# Shaping a minibinder for a DUF3634 protein

Let's begin with a methionine, the very first residue of our target, a DUF3634 family protein from Luteolibacter. It offers a binder both a greasy side chain and exposed backbone, just ahead of a helix bearing tryptophan and phenylalanine.

Here is the target: MLWFLKLTSALVLVIREGRLEVAKGNLPAHSRRAVEELLAGASVRDATLHTDGSGRIHFSRQVPRDLHQRLRNVLAST

And here is our starting minibinder, 72 residues long: PTEYYIRILRRIASRLMRSGSGEIAREAIEYIEYVLDLVELLLEEDEEDEEDAEEYLANALRVVLRVLAENA

This is the structural model for those sequences.
């Protein structure tokens, strides 16, 4: 999975055991903290986020839908 | 149509599970499952997302086929 996502995406974020890993791309420290805080607040332990070819952000099933826009806002300010 | 790409991707994943070996086959299976799960979520949210889902599936199929051909 991750190998293909890194081929096809400008940004790939992986959450494992509540920790954020930037698998592809760059994320400023303030954005990293904001993402980690949002996901920790919702007790998200494992998830994947990635960009597609048009720059849209896709969220794996583990990311609650009520966080999607908040996460988009954090990532757009970077 | 969206169903066409889903069917092809599932067929590729099934073939890889039966006869594929190594890291690329495993990564491809996991990627296909991830893509299909994302498309299911997209289609649950809004029926107008079908064009976006079809584009995403077509791109995923193209990449999978290219990588498998290059490593065959």

Every structure and binding outcome here is a computational estimate, and none has been measured. We compare each variant with the working design, the best so far, and keep its replacements only if it ranks better.

## 1. Y34L and E40W

We start on binder helix 2. Y34 lies against the target's M1, L5, T48 and H50, hydrogen bonding to that histidine, while E40 forms a salt bridge with target R61. Together, Y34L and E40W rank far worse.

Leucine reaches only M1 and L5, and tryptophan touches R61 without pairing charges. Either loss could be responsible, and new packing by binder Y56 apparently cannot compensate.

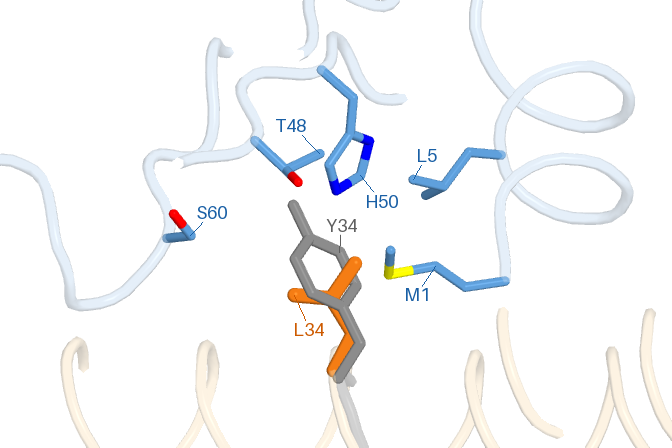
Y34L, with the old side chain gray, the new one orange, and target M1, L5, T48, H50 and S60 blue. Throughout, dashed lines are the polar contacts of just the one model drawn; a bond that most other predictions lack is treated as absent in the text.

## 2. E55K

E55K reverses a charge on binder helix 3, at a position with no stable target contact. The ranking hardly moves. Lysine finds no partner either, which probably explains the indifference.

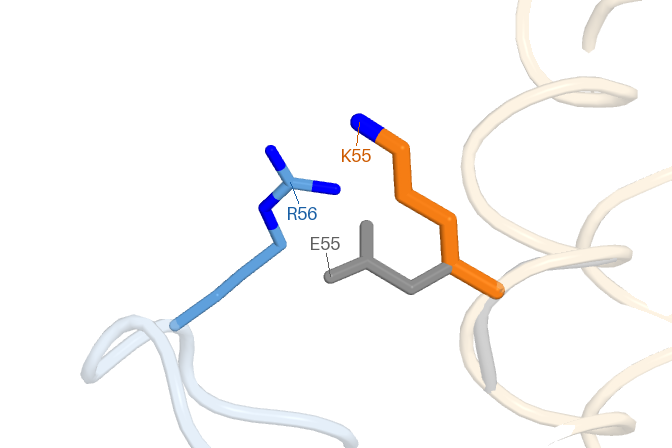
E55K, shown with target R56.

## 3. E27Q

Binder E27, on helix 2, hydrogen bonds to the backbone of target M1, L2 and W3, and rests against W3 and F4. E27Q removes its charge and is expected to hurt.

Glutamine keeps all these contacts. Perhaps a carboxylate simply suits the start of a helix better, where backbone NH groups present partial positive charge.

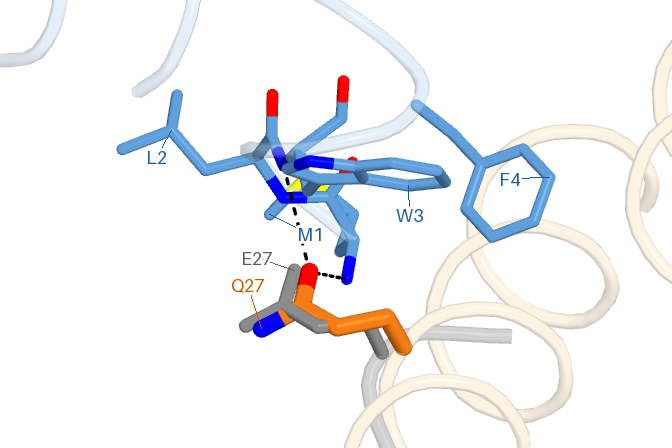
E27Q beside target M1, L2, W3 and F4.

## 4. Y31F and R62E

Now we pair Y31F, where binder helix 2 meets target F4 and L5, with R62E, at a helix 3 position lacking a steady partner. The result is a predicted loss.

Phenylalanine touches the same residues, and E62 stays unengaged. This pair alone cannot tell us which replacement matters.

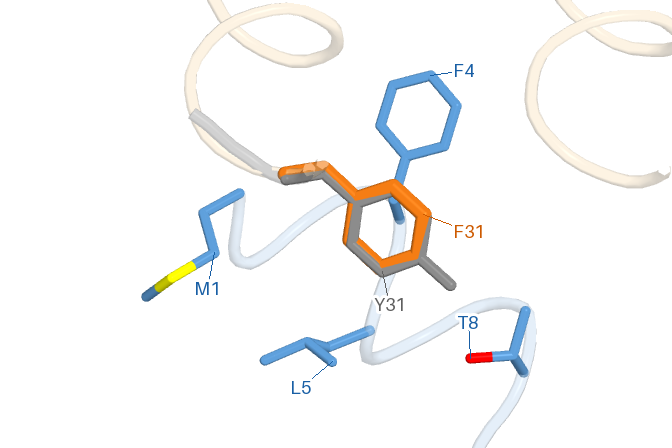
Y31F among target M1, F4, L5 and T8.

## 5. E55D

E55D shortens the binder's unpartnered glutamate while preserving its charge. This is predicted to be harmless, though no improvement, so E55 stays. Like lysine, aspartate makes no lasting contact, suggesting a tolerant position.

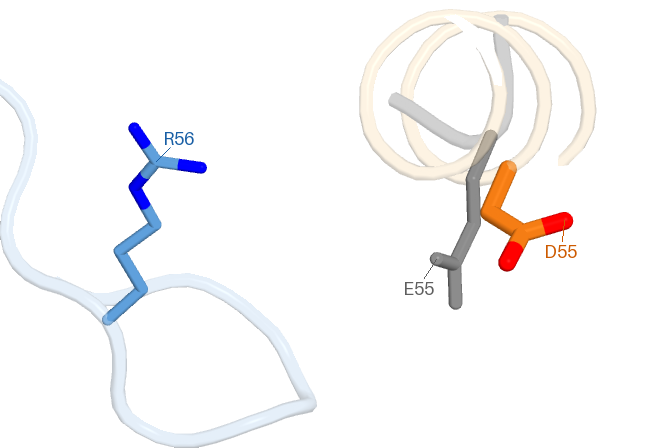
E55D, with target R56 in view.

## 6. Y31F

Take Y31F alone, removing the hydroxyl from the ring that meets target F4 and L5. This variant is expected to be a weaker binder, so the earlier loss need not involve R62E. Both contacts survive, leaving the hydroxyl's value unexplained.

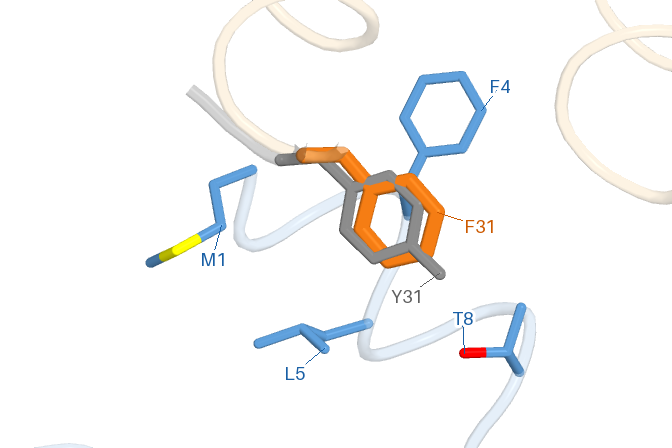
Y31F and target residues M1, F4, L5 and T8.

## 7. D52P

On helix 3, binder D52 makes a salt bridge with target R56. We replace it with proline, and D52P ranks better, joining the working design.

Proline now rests against R56, and binder Y56 gains packing with target H58, although binder E45 loses its salt bridge to target R65. Proline's rigid ring may settle this part of the helix into a better fit.

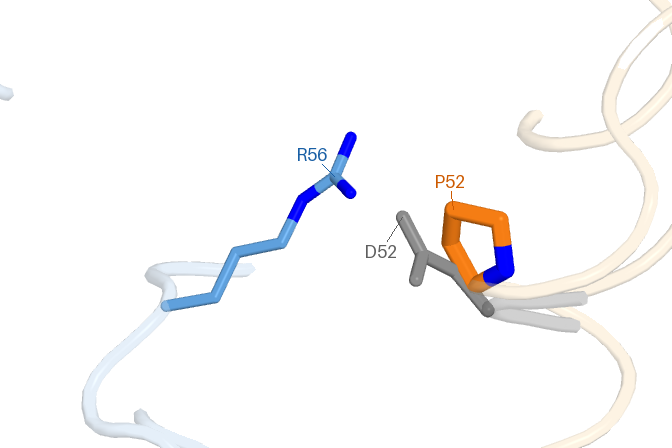
D52P next to target R56.

## 8. A60M

A60M enlarges a helix 3 alanine that has no consistent contact with the target. We get a large predicted loss.

Methionine gains no partner, while binder I24 parts from target W3 and binder Y56 from target H58. Plausibly the extra bulk disturbs how the binder's own helices fit together.

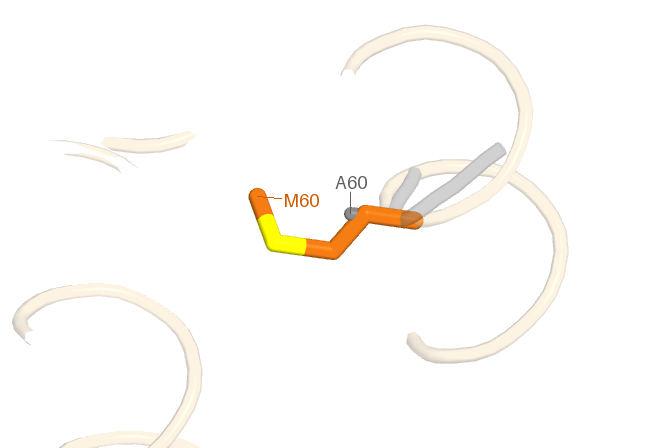
A60M, with no target residue near enough to draw.

## 9. S14D and E50R

Neither S14 on binder helix 1 nor E50 on helix 3 steadily engages the target. Combining S14D with E50R is predicted to be harmful.

The new residues also stay out of contact. Binder E45 regains its bridge to target R65, and binder L42 loses target H58. The effect looks indirect, and we cannot assign it to either replacement.

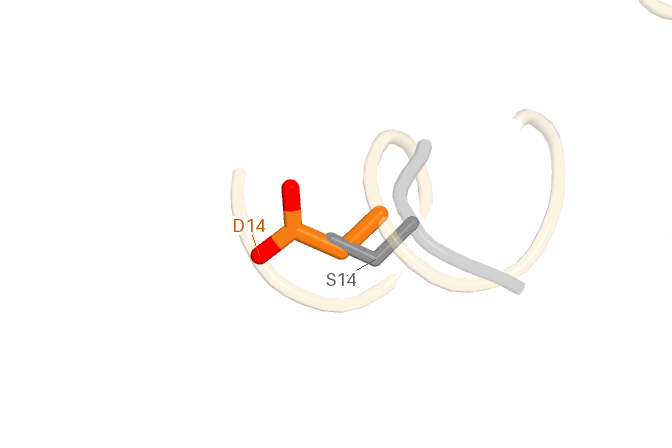
S14D, with no target residue in close range.

## 10. A28R and Y31H

On binder helix 2, A28 touches target F4, and Y31 touches both F4 and L5. With A28R and Y31H, we expect a much weaker binder.

The variant cannot be placed reliably on the target, so its contacts are unknown. A bulky cation and a more polar ring probably suit this hydrophobic patch poorly.

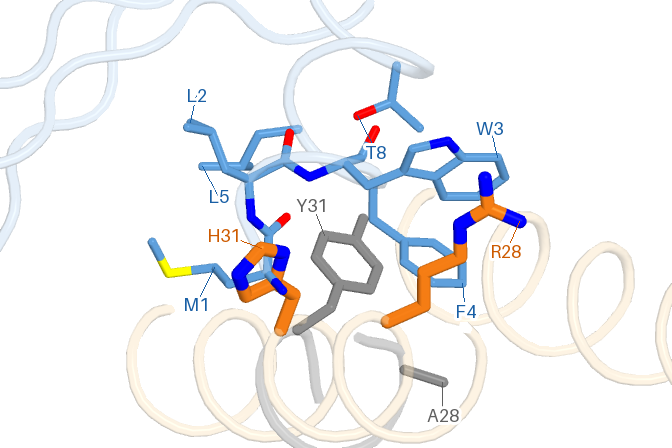
Y31H and A28R laid onto the earlier design's pose, near target M1, W3, F4 and L5.

## 11. Y31F with P52

We return to Y31F, at the ring facing target F4 and L5, now with binder P52 present. It ranks far worse. The ring keeps its partners, but binder I24 loses target W3, hinting at a shift in how the helix sits.

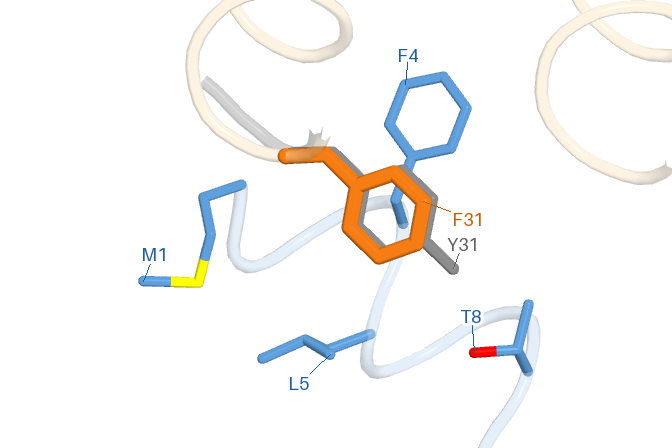
Y31F alongside target M1, F4, L5 and T8.

## 12. V63S and V67W

Two valines on binder helix 3 cover the target's opening helix: V63 meets F4 and T8, and V67 meets W3 and F4. Making V63S and V67W together is expected to hurt badly.

Serine only grazes its partners, while tryptophan retains both. Binder I24 loses target W3, and binder E30 loses its hydrogen bond to the backbone of target M1. Lost hydrophobic cover, crowding, or both could be the cause.

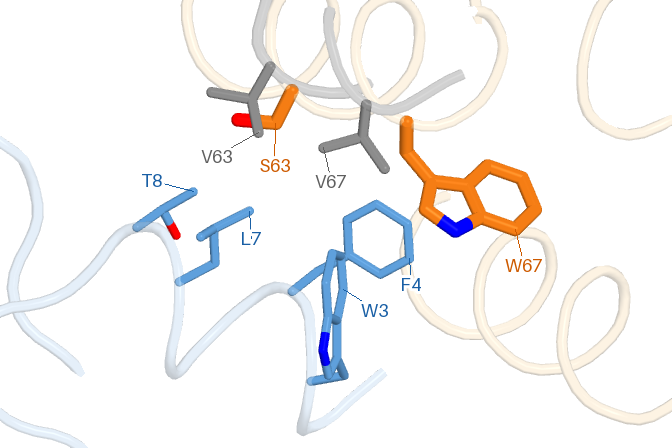
V67W and V63S with target W3, F4, L7 and T8.

## 13. Y31R and E44T

Along binder helix 2, Y31R replaces the ring against target F4 and L5, and E44T replaces the acid paired with target R65. The predicted loss is large.

No trustworthy arrangement of the complex emerges. Charge in a hydrophobic patch is a likely culprit, but removing the acid may contribute.

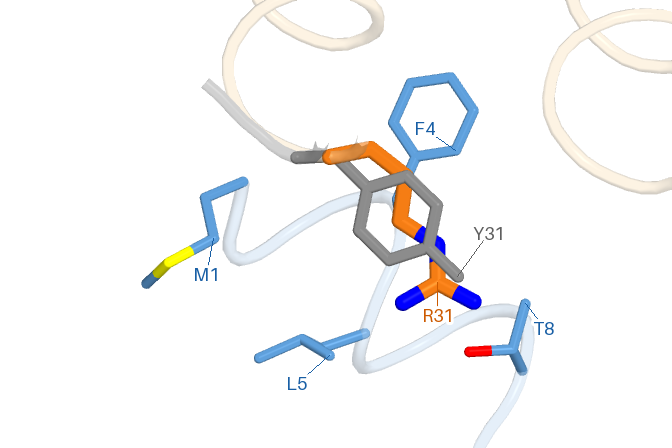
Y31R superimposed on the earlier design's pose, with target M1, F4, L5 and T8.

## 14. N59T

N59T changes a helix 3 residue without a persistent target partner. The variant ranks worse.

Threonine has no partner either, and binder V64 actually gains contact with target F4, so the contacts offer no clear explanation.

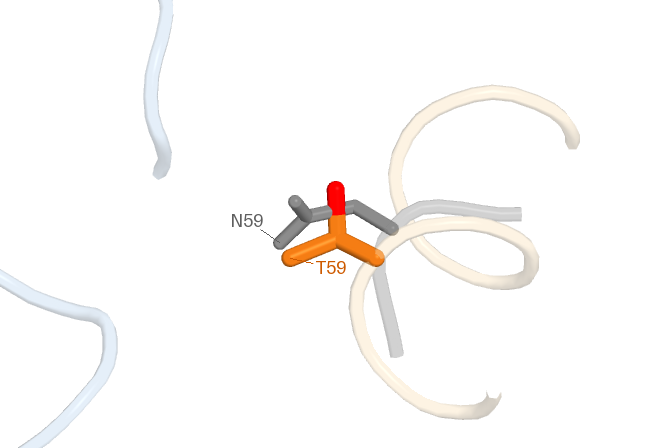
N59T, with no target residue close enough to show.

## 15. L38S

Binder L38, on helix 2, leans against target H58. L38S makes it small and polar, and brings a predicted gain, so we carry it forward.

Serine still touches H58, but notice its neighbours. Binder Y34 trades its hydrogen bond with target H50 for one to the H58 backbone, and reaches target S60. Binder D37 takes over from L41 in packing against target R61. The smaller residue may let the helix settle against the target's strand.

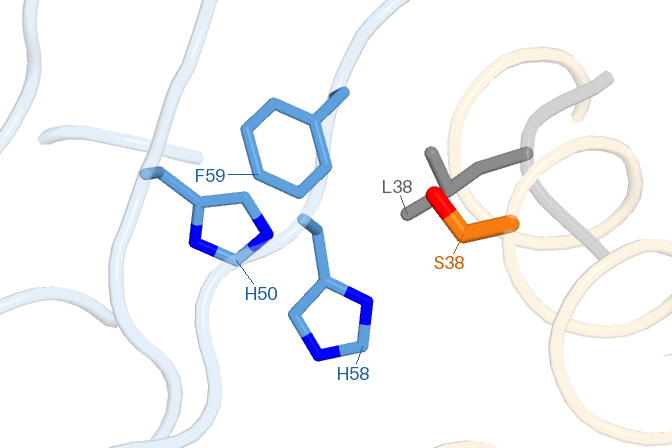
L38S facing target H50, H58 and F59.

## 16. Y31F with S38 and P52

In this updated working design, Y31F again alters the ring lying on target F4 and L5. It is predicted to be very harmful.

Those contacts persist and binder L42 picks up target H58, but binder E30 loses its bond to the backbone of target M1. The hydroxyl may help organize this region indirectly.

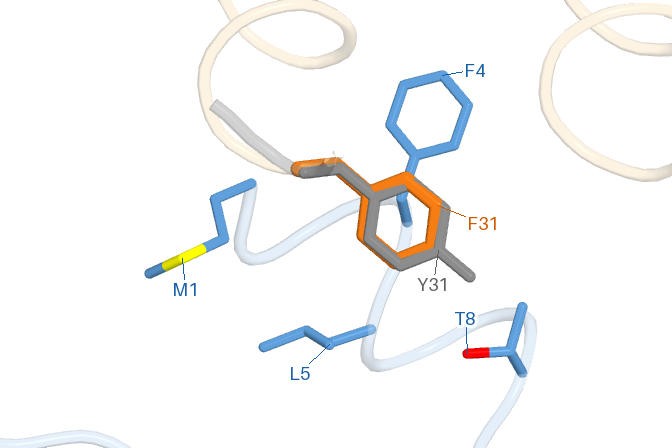
Y31F, drawn with target M1, F4, L5 and T8.

## 17. E27D

E27D keeps the charge but shortens the binder residue that contacts target M1 through F4. We expect a weaker binder.

Aspartate still bonds to M1 and touches F4, but loses the hydrogen bonds to L2 and W3 and the packing against M1 and W3. Taken with E27Q, this suggests that both reach and charge matter.

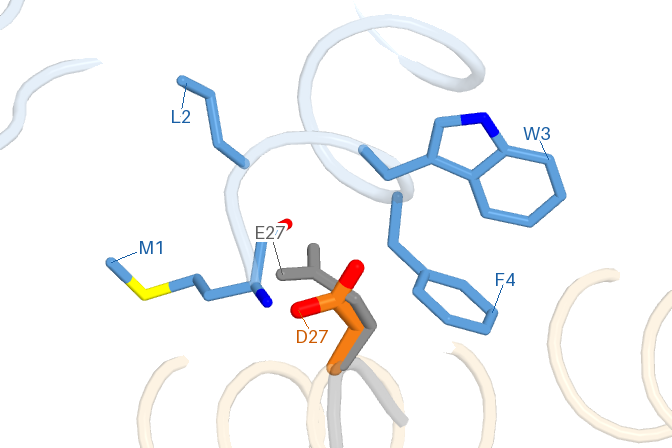
E27D near target M1, L2, W3 and F4.

## 18. L41I and V67A

Binder L41, on helix 2, now touches target R65, while V67, on helix 3, meets target W3 and F4. The pair L41I and V67A is expected to help, and we keep both.

Isoleucine contacts target H68 instead, and alanine retains both aromatic partners. Binder I24 regains target W3, binder Y34 bonds to the backbone of target T48, and binder L42 meets target H58. A closer overall fit seems likely, though neither replacement can claim the credit alone.

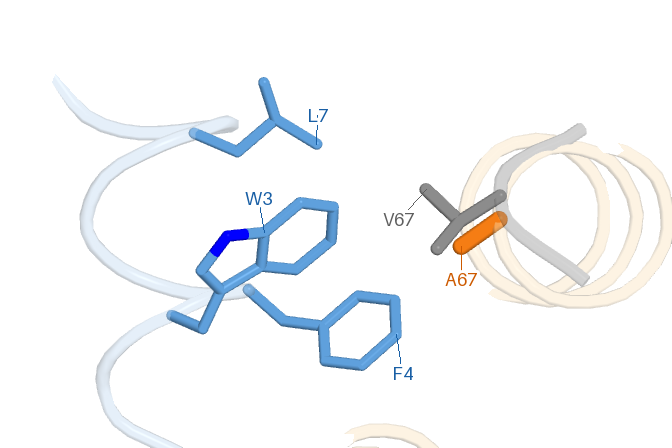
V67A opposite target W3, F4 and L7.

## What this target wants

Our best design carries L38S, L41I, D52P and V67A. It ranks far better than the start, and its interface is predicted with confidence.

Here is its sequence: PTEYYIRILRRIASRLMRSGSGEIAREAIEYIEYVLDSVEILLEEDEEDEEPAEEYLANALRVVLRALAENA

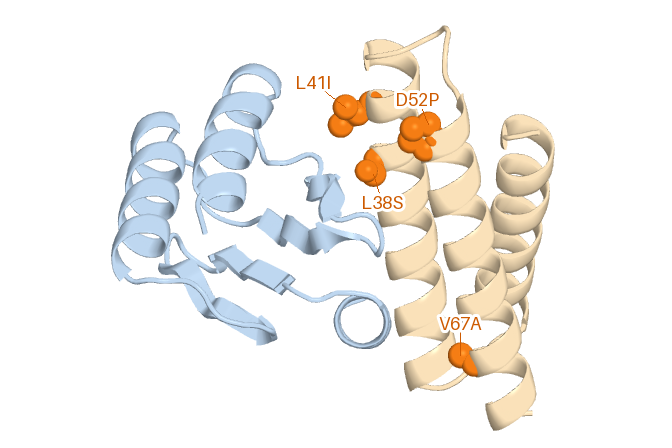
The whole final complex, with the target pale blue, the binder pale orange, and side chains that differ from the start as orange spheres.

At the target's amino terminus, the predictions favor glutamate at binder position 27 to engage the backbone, supported by E30. Around target W3, F4 and L5, they favor binder Y31, hydroxyl included, among nonpolar I24, A28, V63, V64 and A67.

Across the target's strands, the favored design uses binder Y34 and Y56 for packing and hydrogen bonds, a small S38 bonding to target H58, and P52 against target R56. Further along, binder I41 meets target H68, while the binder's acids D37, E44 and E45 pair with target R61, R65 and R72. Several of these roles rest on modelled contacts without an isolating variant.

The predictions argue against shortening or neutralizing binder E27, replacing Y31, or introducing M60 or T59, even though neither steadily touches the target. Less certainly, since these replacements come in pairs, they discourage giving up Y34 or putting bulky or polar residues at binder positions 28, 63 and 67.